Researcher: The target is the copper chaperone CopZ from Maribacter, possibly a single domain of it: MGIKLFISFFFLSALSFSDISAQESTSKIVMQTPNNITHATIAIDGMACQEGCANKIGANLKEAKGVLSADISFENKNGIIVFDPTVIGLEEIEHIITNTKFNNYVYTIKSIQINKE

The starting binder is a nanobody: EVQLVESGGGLVQPGGSLRLSCTTSTSLNLLASLGWYRQAPGKQRELVASIRLLSGINYADSMKGRFTISRDNARNTVFLEMNNLTTEDTAVYYCNAGEFTVTGGEEDYWGQGTQVTVSS

Computed backbone of the complex, before any changes:
């Protein structure tokens, strides 16, 4: 008991189409850090020494919420401040610098450079 | 990129007052400057008022005493309060913001503007 029967078959090719990659970033590509930490280099006039002027400004900045670090240099006439811009802004940083009290020195900001990540 | 959206323009009679608002897409905490400019038909864009971090508030001479610039950092909003308006104040008013760059300069950003028309 066994009879062979022919198969009629019709193939229609199912062409799978490659998925379109939409993973290309559509936002502007910038060198970014995950935390959006901001680095400011602030030129500071009016400091007379490292131990009195610069270190006092640095101490006051480090006490502010949102300031991660503050490296104030009398030799370079500047400060490098790392901060979280969602917590503290340039206006408050400027006020801390210019309102720092040490003798009768007057501190002013000459320029600001910003690197955002 | 900083995006700026102006509002509060409209039609006002001579002698009237108007308050313009500008909402920014970024925190005012990082901006070097905030300002209002205007452009009347056939004229160049001119400064009205600015707030600069390092040099304070400045007004064009003809606006002094009539216009007041201010800001609300919590709302990312800059205001221009305009009093005693005349027909010569008819213009498109633009919000401007400046950001510090890595080289120590500033990069300017502009809104699309809001129309102010002073007419009896």
């Amino acid at each position: 008991m066994g009879i062979k029967l022919f198969i009629s078959f019709f193939f229609l090719s199912a062409l799978s189409f490659s998925d379109i990659s939409a993973q290309e970033s559509t936002s502007k590509i910038v060198m970014q850090t995950p935390n959006n930490i901001t680095h400011a280099t602030i030129a500071i006039d009016g400091m007379a020494c490292q131990e009195g002027c610069a270190n006092k400004i640095g101490a006051n900045l480090k006490e502010a919420k949102g300031v991660l670090s503050a490296d104030i240099s009398f030799e370079n006439k500047n400060g490098i401040i790392v901060f979280d811009p969602t917590v503290i802004g340039l206006e408050e940083i400027e006020h801390i610098i210019t309102n720092t009290k040490f003798n009768n020195y007057v501190y002013t900001i000459k320029s600001i450079q910003i690197n955002k990540e | 990129e900083v995006q700026l959206v102006e509002s509060g323009g409209g039609l006002v009679q001579p002698g009237g007052s108007l308050r313009l608002s500008c909402t920014t897409s970024t925190s005012l905490n990082l901006l070097a400057s905030l300002g209002w400019y205007r452009q009347a038909p056939g004229k160049q864009r001119e400064l009205v008022a600015s707030i600069r971090l390092l040099s304070g508030i400045n007004y064009a001479d003809s606006m002094k005493g009539r216009f007041t610039i201010s800001r609300d950092n919590a709302r990312n909003t800059v205001f221009l309060e305009m009093n005693n308006l005349t027909t010569e104040d008819t213009a498109v008013y633009y919000c401007n913001a400046g950001e510090f760059t890595v080289t120590g300069g500033e990069e300017d950003y502009w809104g699309q503007g809001t129309q102010v028309t002073v007419s009896s």

Where does it sit?

Modeller: Numbering runs sequentially along each chain, without an antibody scheme. The binder's CDR1 loop lies against target Phe83, Pro85 and Gly89, while CDR2 meets the target helix carrying Leu90 and Glu91. CDR3 follows the target strand from Ile112 to Lys116. All structures and outcomes here are computed predictions, unconfirmed by experiment.

Researcher: What happens with Asn29Ser, Leu54Pro and Gly104Arg in the binder?

Modeller: Asn29 rests on target Gly89 and shares a backbone hydrogen bond with Leu90. Binder Leu54 touches target Ile109, and Gly104 grazes target Ile112 and Gln113. By the model, this variant is far less likely to bind. No reliable pose emerges. Proline may distort CDR2, but the three effects cannot be separated.

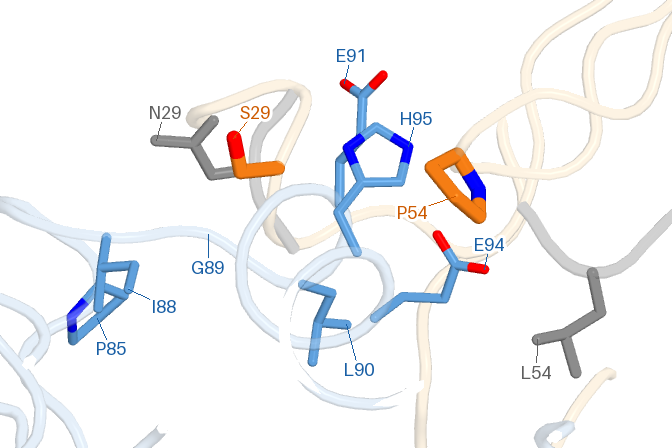
Asn29Ser and Leu54Pro are overlaid on the parent pose, with old side chains gray, new ones orange, and target residues, including Gly89, Leu90 and Glu94, blue. In every panel, a dashed line is a polar contact in that particular model; the text goes by what most predictions agree on, which may be fewer bonds.

Researcher: What about Thr101Asn, Val102Trp and Thr103Gln in CDR3?

Modeller: The old residues respectively bond to the backbone of target Ile114, lean on Asn115 and brush Gln113. The predicted chance of binding is about the same, so the parent sequence, meaning the best so far, stays. Asn101 keeps the backbone bond, which plausibly needs no particular side chain, while Trp102 and Gln103 only skim the strand.

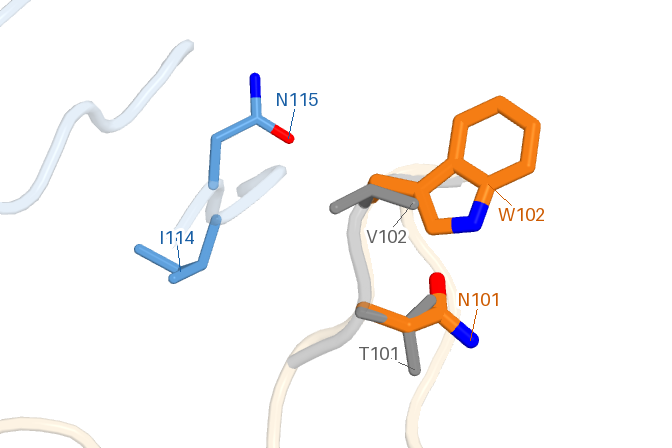
Val102Trp and Thr101Asn appear beside target Ile114 and Asn115.

Researcher: And Gly98Ala?

Modeller: This CDR3 glycine has no lasting contact with the target. The model finds binding about as likely as before, and the mutation is not kept. Alanine makes no steady contact either, so its methyl group seems merely tolerated.

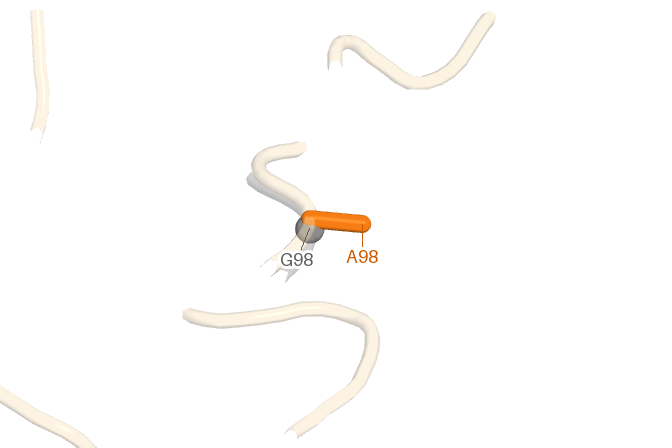
Gly98Ala is shown with no target residue near enough to draw.

Researcher: What does Leu30Ser do?

Modeller: Leu30 in CDR1 sits against target Thr38, Phe83 and Pro85. With serine, binding becomes much less likely in the model. There is no trustworthy pose to inspect, but a small polar side chain probably covers this largely nonpolar patch poorly.

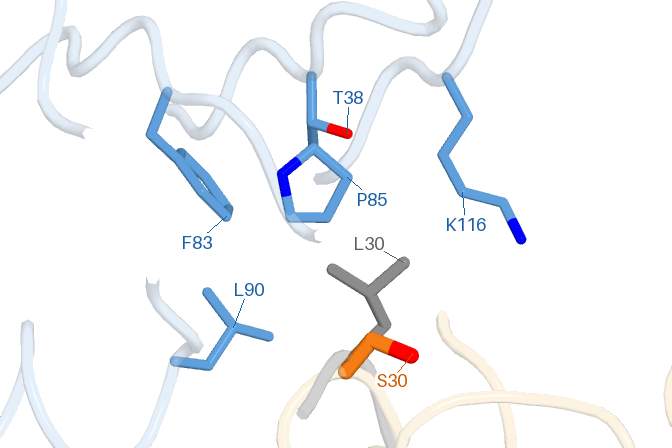
Leu30Ser is overlaid on the parent pose near target Thr38, Phe83 and Pro85.

Researcher: How does Phe100Trp fare?

Modeller: Phe100 in CDR3 lies on target Leu90, Ile112 and Ile114, between helix and strand. The variant is predicted to be far less likely to bind. Its placement is uncertain, so I can only infer that the double ring is too bulky for this hydrophobic spot.

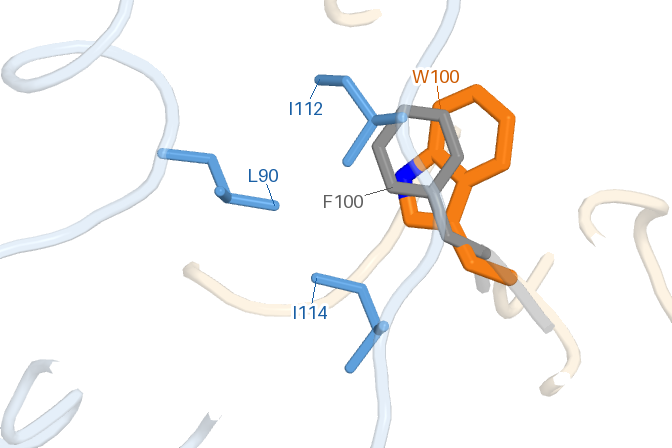
Phe100Trp is shown with target Leu90, Ile112 and Ile114.

Researcher: And Leu30Met?

Modeller: This again replaces the leucine on target Thr38, Phe83 and Pro85. The model makes it far more likely to bind, and it becomes the parent sequence. Met30 keeps target Phe83 and Pro85 and trades Thr38 for Gly89 and Leu90. Binder Asn29 leaves target Gly89 but adds a backbone bond to Glu91, and binder Leu53 reaches target Glu94. A flexible, unbranched side chain may let the loop settle better against the helix.

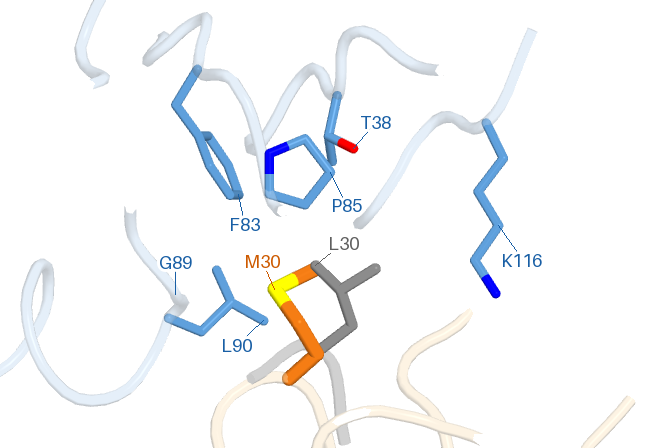
Leu30Met appears among target Thr38, Phe83, Pro85, Gly89 and Leu90.

Researcher: What about Phe100Tyr, Val102Gln and Gly104Ser together?

Modeller: Phe100 covers target Leu90, Ile112 and Ile114. Val102 now bonds to the backbone of target Ile114 as well as touching Asn115, and Gly104 grazes the strand. This variant is more likely to bind, by the model, so all three mutations carry forward. Tyr100 holds the same partners, Gln102 adds a hydrogen bond to target Asn115, and Ser104 only brushes target Gln113. The added bond may help, though no variant isolates it.

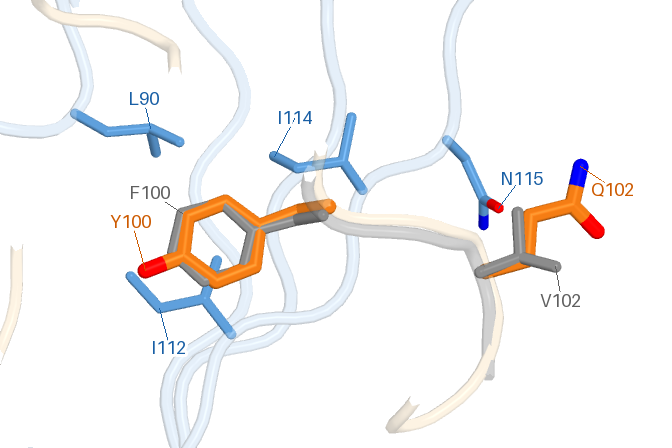
Phe100Tyr and Val102Gln are shown with target Leu90, Ile112, Ile114 and Asn115.

Researcher: What comes of Ser27Phe?

Modeller: Ser27 in CDR1 has no steady partner on the target. Predicted binding becomes more likely, and Phe27 joins the parent sequence. Its ring lies against target Met31, Pro34, Pro85 and Thr86, probably burying nonpolar surface that serine leaves open. The pose also shifts. Binder framework residues Val5 and Thr23 meet target Ile29, binder Asn29 gains a hydrogen bond to target Glu92, and binder Asn73 loses one to target Glu91.

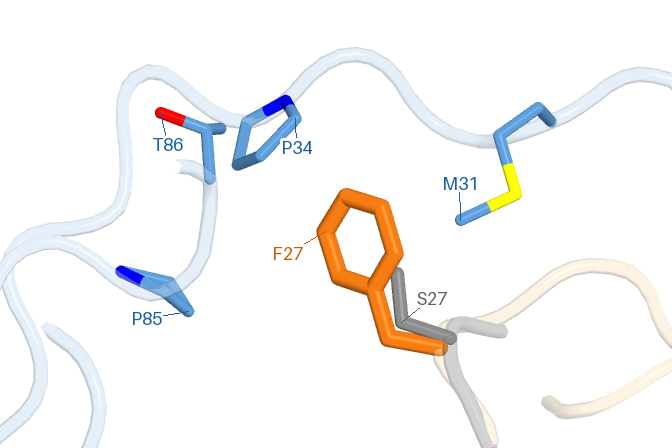
Ser27Phe is shown near target Met31, Pro34, Pro85 and Thr86, with the old binder overlaid on the new pose.

Researcher: And Leu53Asn in CDR2?

Modeller: Leu53 rests on the target helix at Leu90, Glu91 and Glu94. The model rates this variant much less likely to bind. Asn53 hydrogen bonds to target Glu94 and makes a backbone bond with His95, but loses Leu90. Binder Leu54 and Tyr100 gain helix contacts, while Gln102 loses its backbone bond and packing on the target strand. The new polar bonds apparently cannot repay those losses.

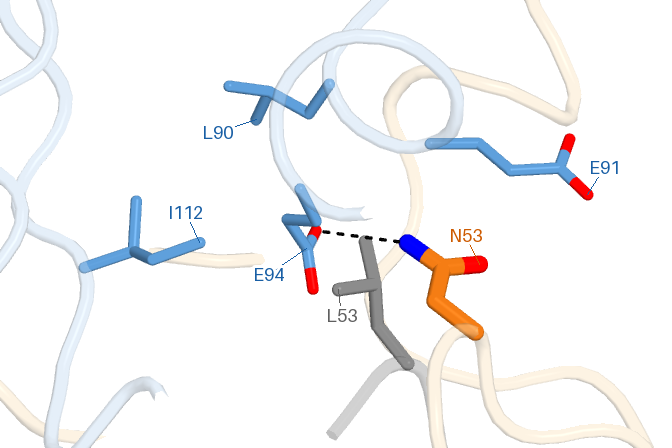
Leu53Asn appears beside target Leu90, Glu91 and Glu94.

Researcher: How about Phe27Leu, Asn29Arg and Leu53Val?

Modeller: Phe27 spans target Met31, Pro34, Pro85 and Thr86. Asn29 bonds to target Leu90, Glu91 and Glu92, and Leu53 lies along that helix. Binding is far less likely for this combination, according to the model. In a shifted pose, Leu27 retains only target Pro85, Arg29 turns toward the backbone of target Pro85 and Thr86, and Val53 misses target Glu94. Binder Val5 and Thr23 lose target Ile29, and Met30 loses target Phe83. Thinner packing is a plausible cause, but no single mutation can be blamed.

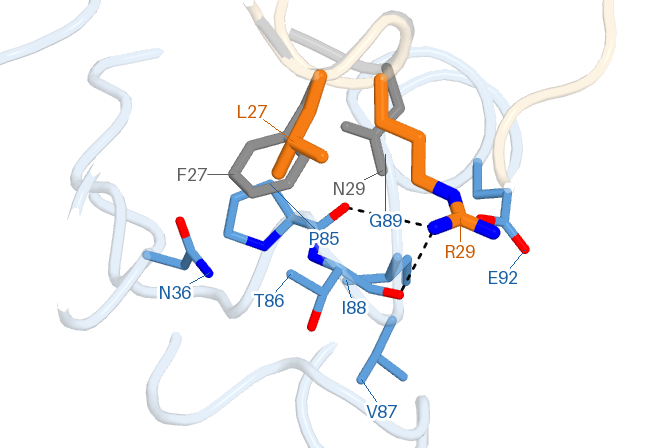
Asn29Arg and Phe27Leu are shown near target Pro85, Thr86, Gly89 and Glu92, with the old binder overlaid on the new pose.

Researcher: What does Leu54Val do?

Modeller: Leu54 in CDR2 touches target Ile109. Valine leaves the nanobody less likely to bind in the model. It touches the same residue, so the contacts do not explain the drop.

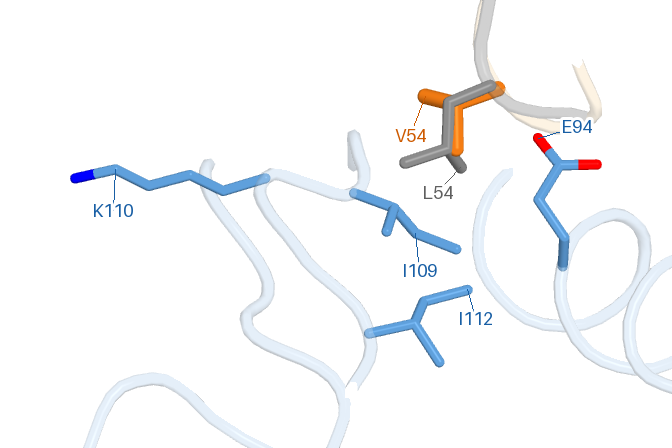
Leu54Val is shown with target Glu94, Ile109, Lys110 and Ile112.

Researcher: And Met30Leu in the present parent sequence?

Modeller: Met30 contacts target Phe83, Pro85, Gly89 and Leu90. Restoring leucine makes predicted binding much less likely. Leu30 holds only target Phe83 and Pro85, and binder Asn29 gives up its bonds to target Glu91 and Glu92 for contacts with Pro85 and Gly89. This supports the idea that methionine helps seat its neighbour on the helix.

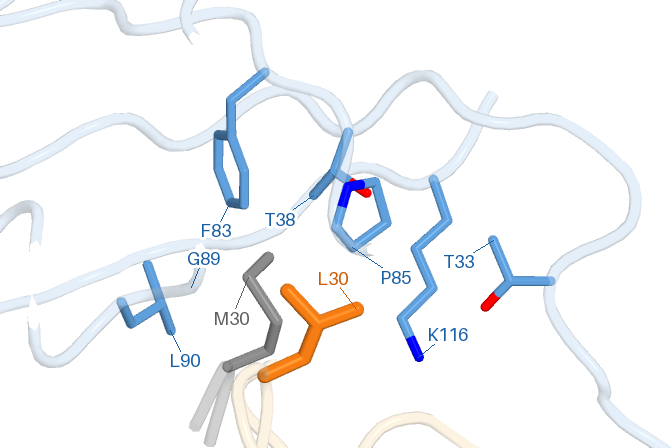
Met30Leu appears among target Phe83, Pro85, Gly89 and Leu90.

Researcher: What about Glu99Phe?

Modeller: Glu99 in CDR3 forms a salt bridge with target Lys116. By the model, the variant is far less likely to bind. Phe99 finds no steady partner, and the pose moves. Binder Met30 gains target Ile114, but Asn29 loses its backbone bond to target Glu91, and Val5 and Thr23 leave target Ile29. The charge pair probably helps hold the whole binder in place.

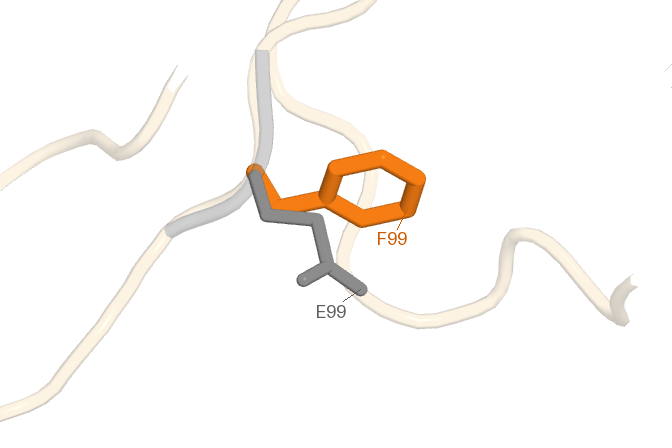
Glu99Phe is shown with the old binder overlaid on the new pose and no target residue near enough to draw.

Researcher: How does Ser104Asn fare?

Modeller: Ser104 in CDR3 makes only glancing contact with target Gln113. The modelled likelihood of binding is essentially unchanged, and serine stays. Asn104 does hydrogen bond to that glutamine, but at the interface's edge such a bond may just replace one with water.

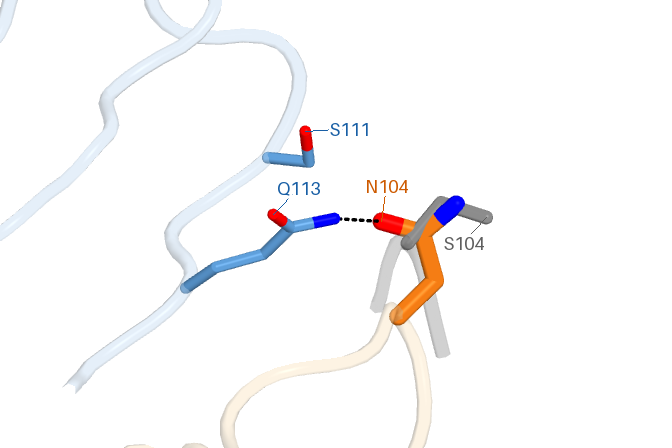
Ser104Asn appears beside target Ser111 and Gln113.

Researcher: And Asn29Met?

Modeller: Asn29 pairs its backbone with target Leu90 and Glu91, rests against Glu91 and hydrogen bonds to Glu92. Methionine is predicted to make binding far less likely. No dependable pose results. A short polar side chain may be what fits this end of the helix while letting the backbones meet.

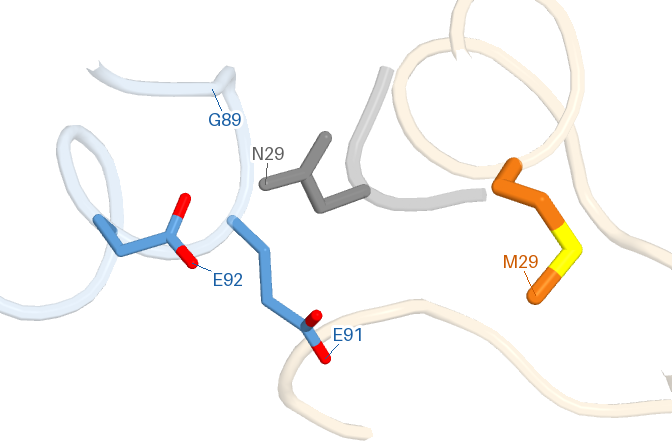
Asn29Met is overlaid on the parent pose near target Gly89, Glu91 and Glu92.

Researcher: What happens with Met30Tyr?

Modeller: Met30 nestles among target Phe83, Pro85, Gly89 and Leu90. The tyrosine variant comes out much less likely to bind in the model. It cannot be placed with confidence, but a rigid ring with a polar tip probably fits badly where a slender chain lies.

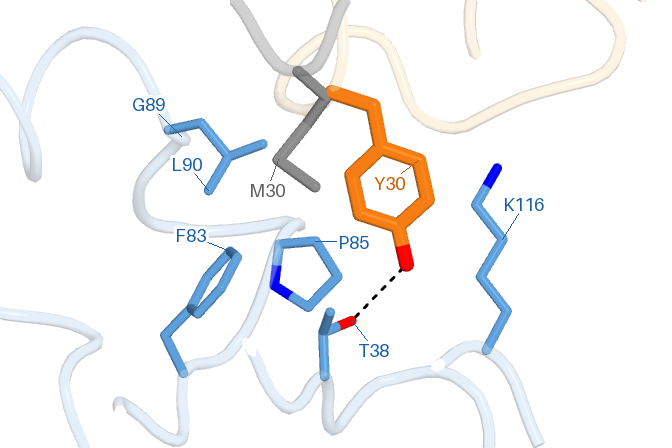
Met30Tyr is shown with target Phe83, Pro85, Gly89 and Leu90.

Researcher: Which design is best overall?

Modeller: It carries Ser27Phe, Leu30Met, Phe100Tyr, Val102Gln and Gly104Ser: EVQLVESGGGLVQPGGSLRLSCTTSTFLNMLASLGWYRQAPGKQRELVASIRLLSGINYADSMKGRFTISRDNARNTVFLEMNNLTTEDTAVYYCNAGEYTQTSGEEDYWGQGTQVTVSS

The model is confident of its interface and finds it far more likely to bind than the starting nanobody.

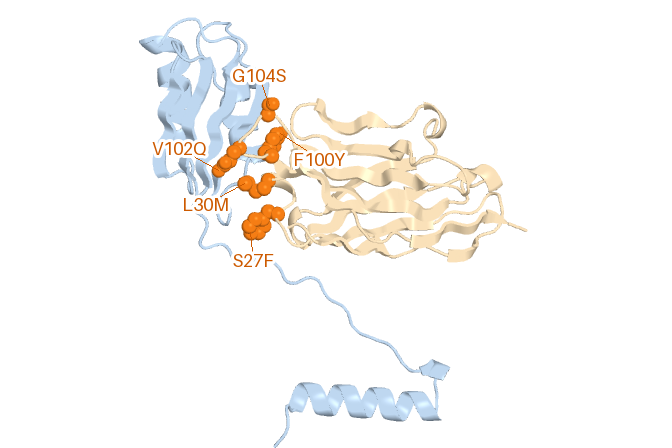
The final complex shows the target in pale blue and the binder in pale orange, with side chains that differ from the start as orange spheres.

Researcher: So what does this target want from a binder?

Modeller: The predictions favor well-fitted nonpolar side chains around target Pro85 and Leu90. In the binder, that means phenylalanine at 27, flexible methionine at 30, leucine at 53 and a single aromatic ring at 100, with leucine at 54 beside target Ile109. They also favor polar anchors: binder Asn29 at the start of the target helix, binder Glu99 opposite target Lys116, and backbone pairing from binder positions 101 and 102 to target Ile114. Binder Arg71 forms a salt bridge with target Glu91, though no variant tests it.

Binder positions 98 and 101 to 104 look more tolerant. The predictions argue against serine, leucine or tyrosine at 30, tryptophan at 100, methionine at 29 and valine at 54. They also disfavor trading the salt bridge at 99 for a nonpolar ring, or the hydrophobic contact at 53 for extra hydrogen bonds.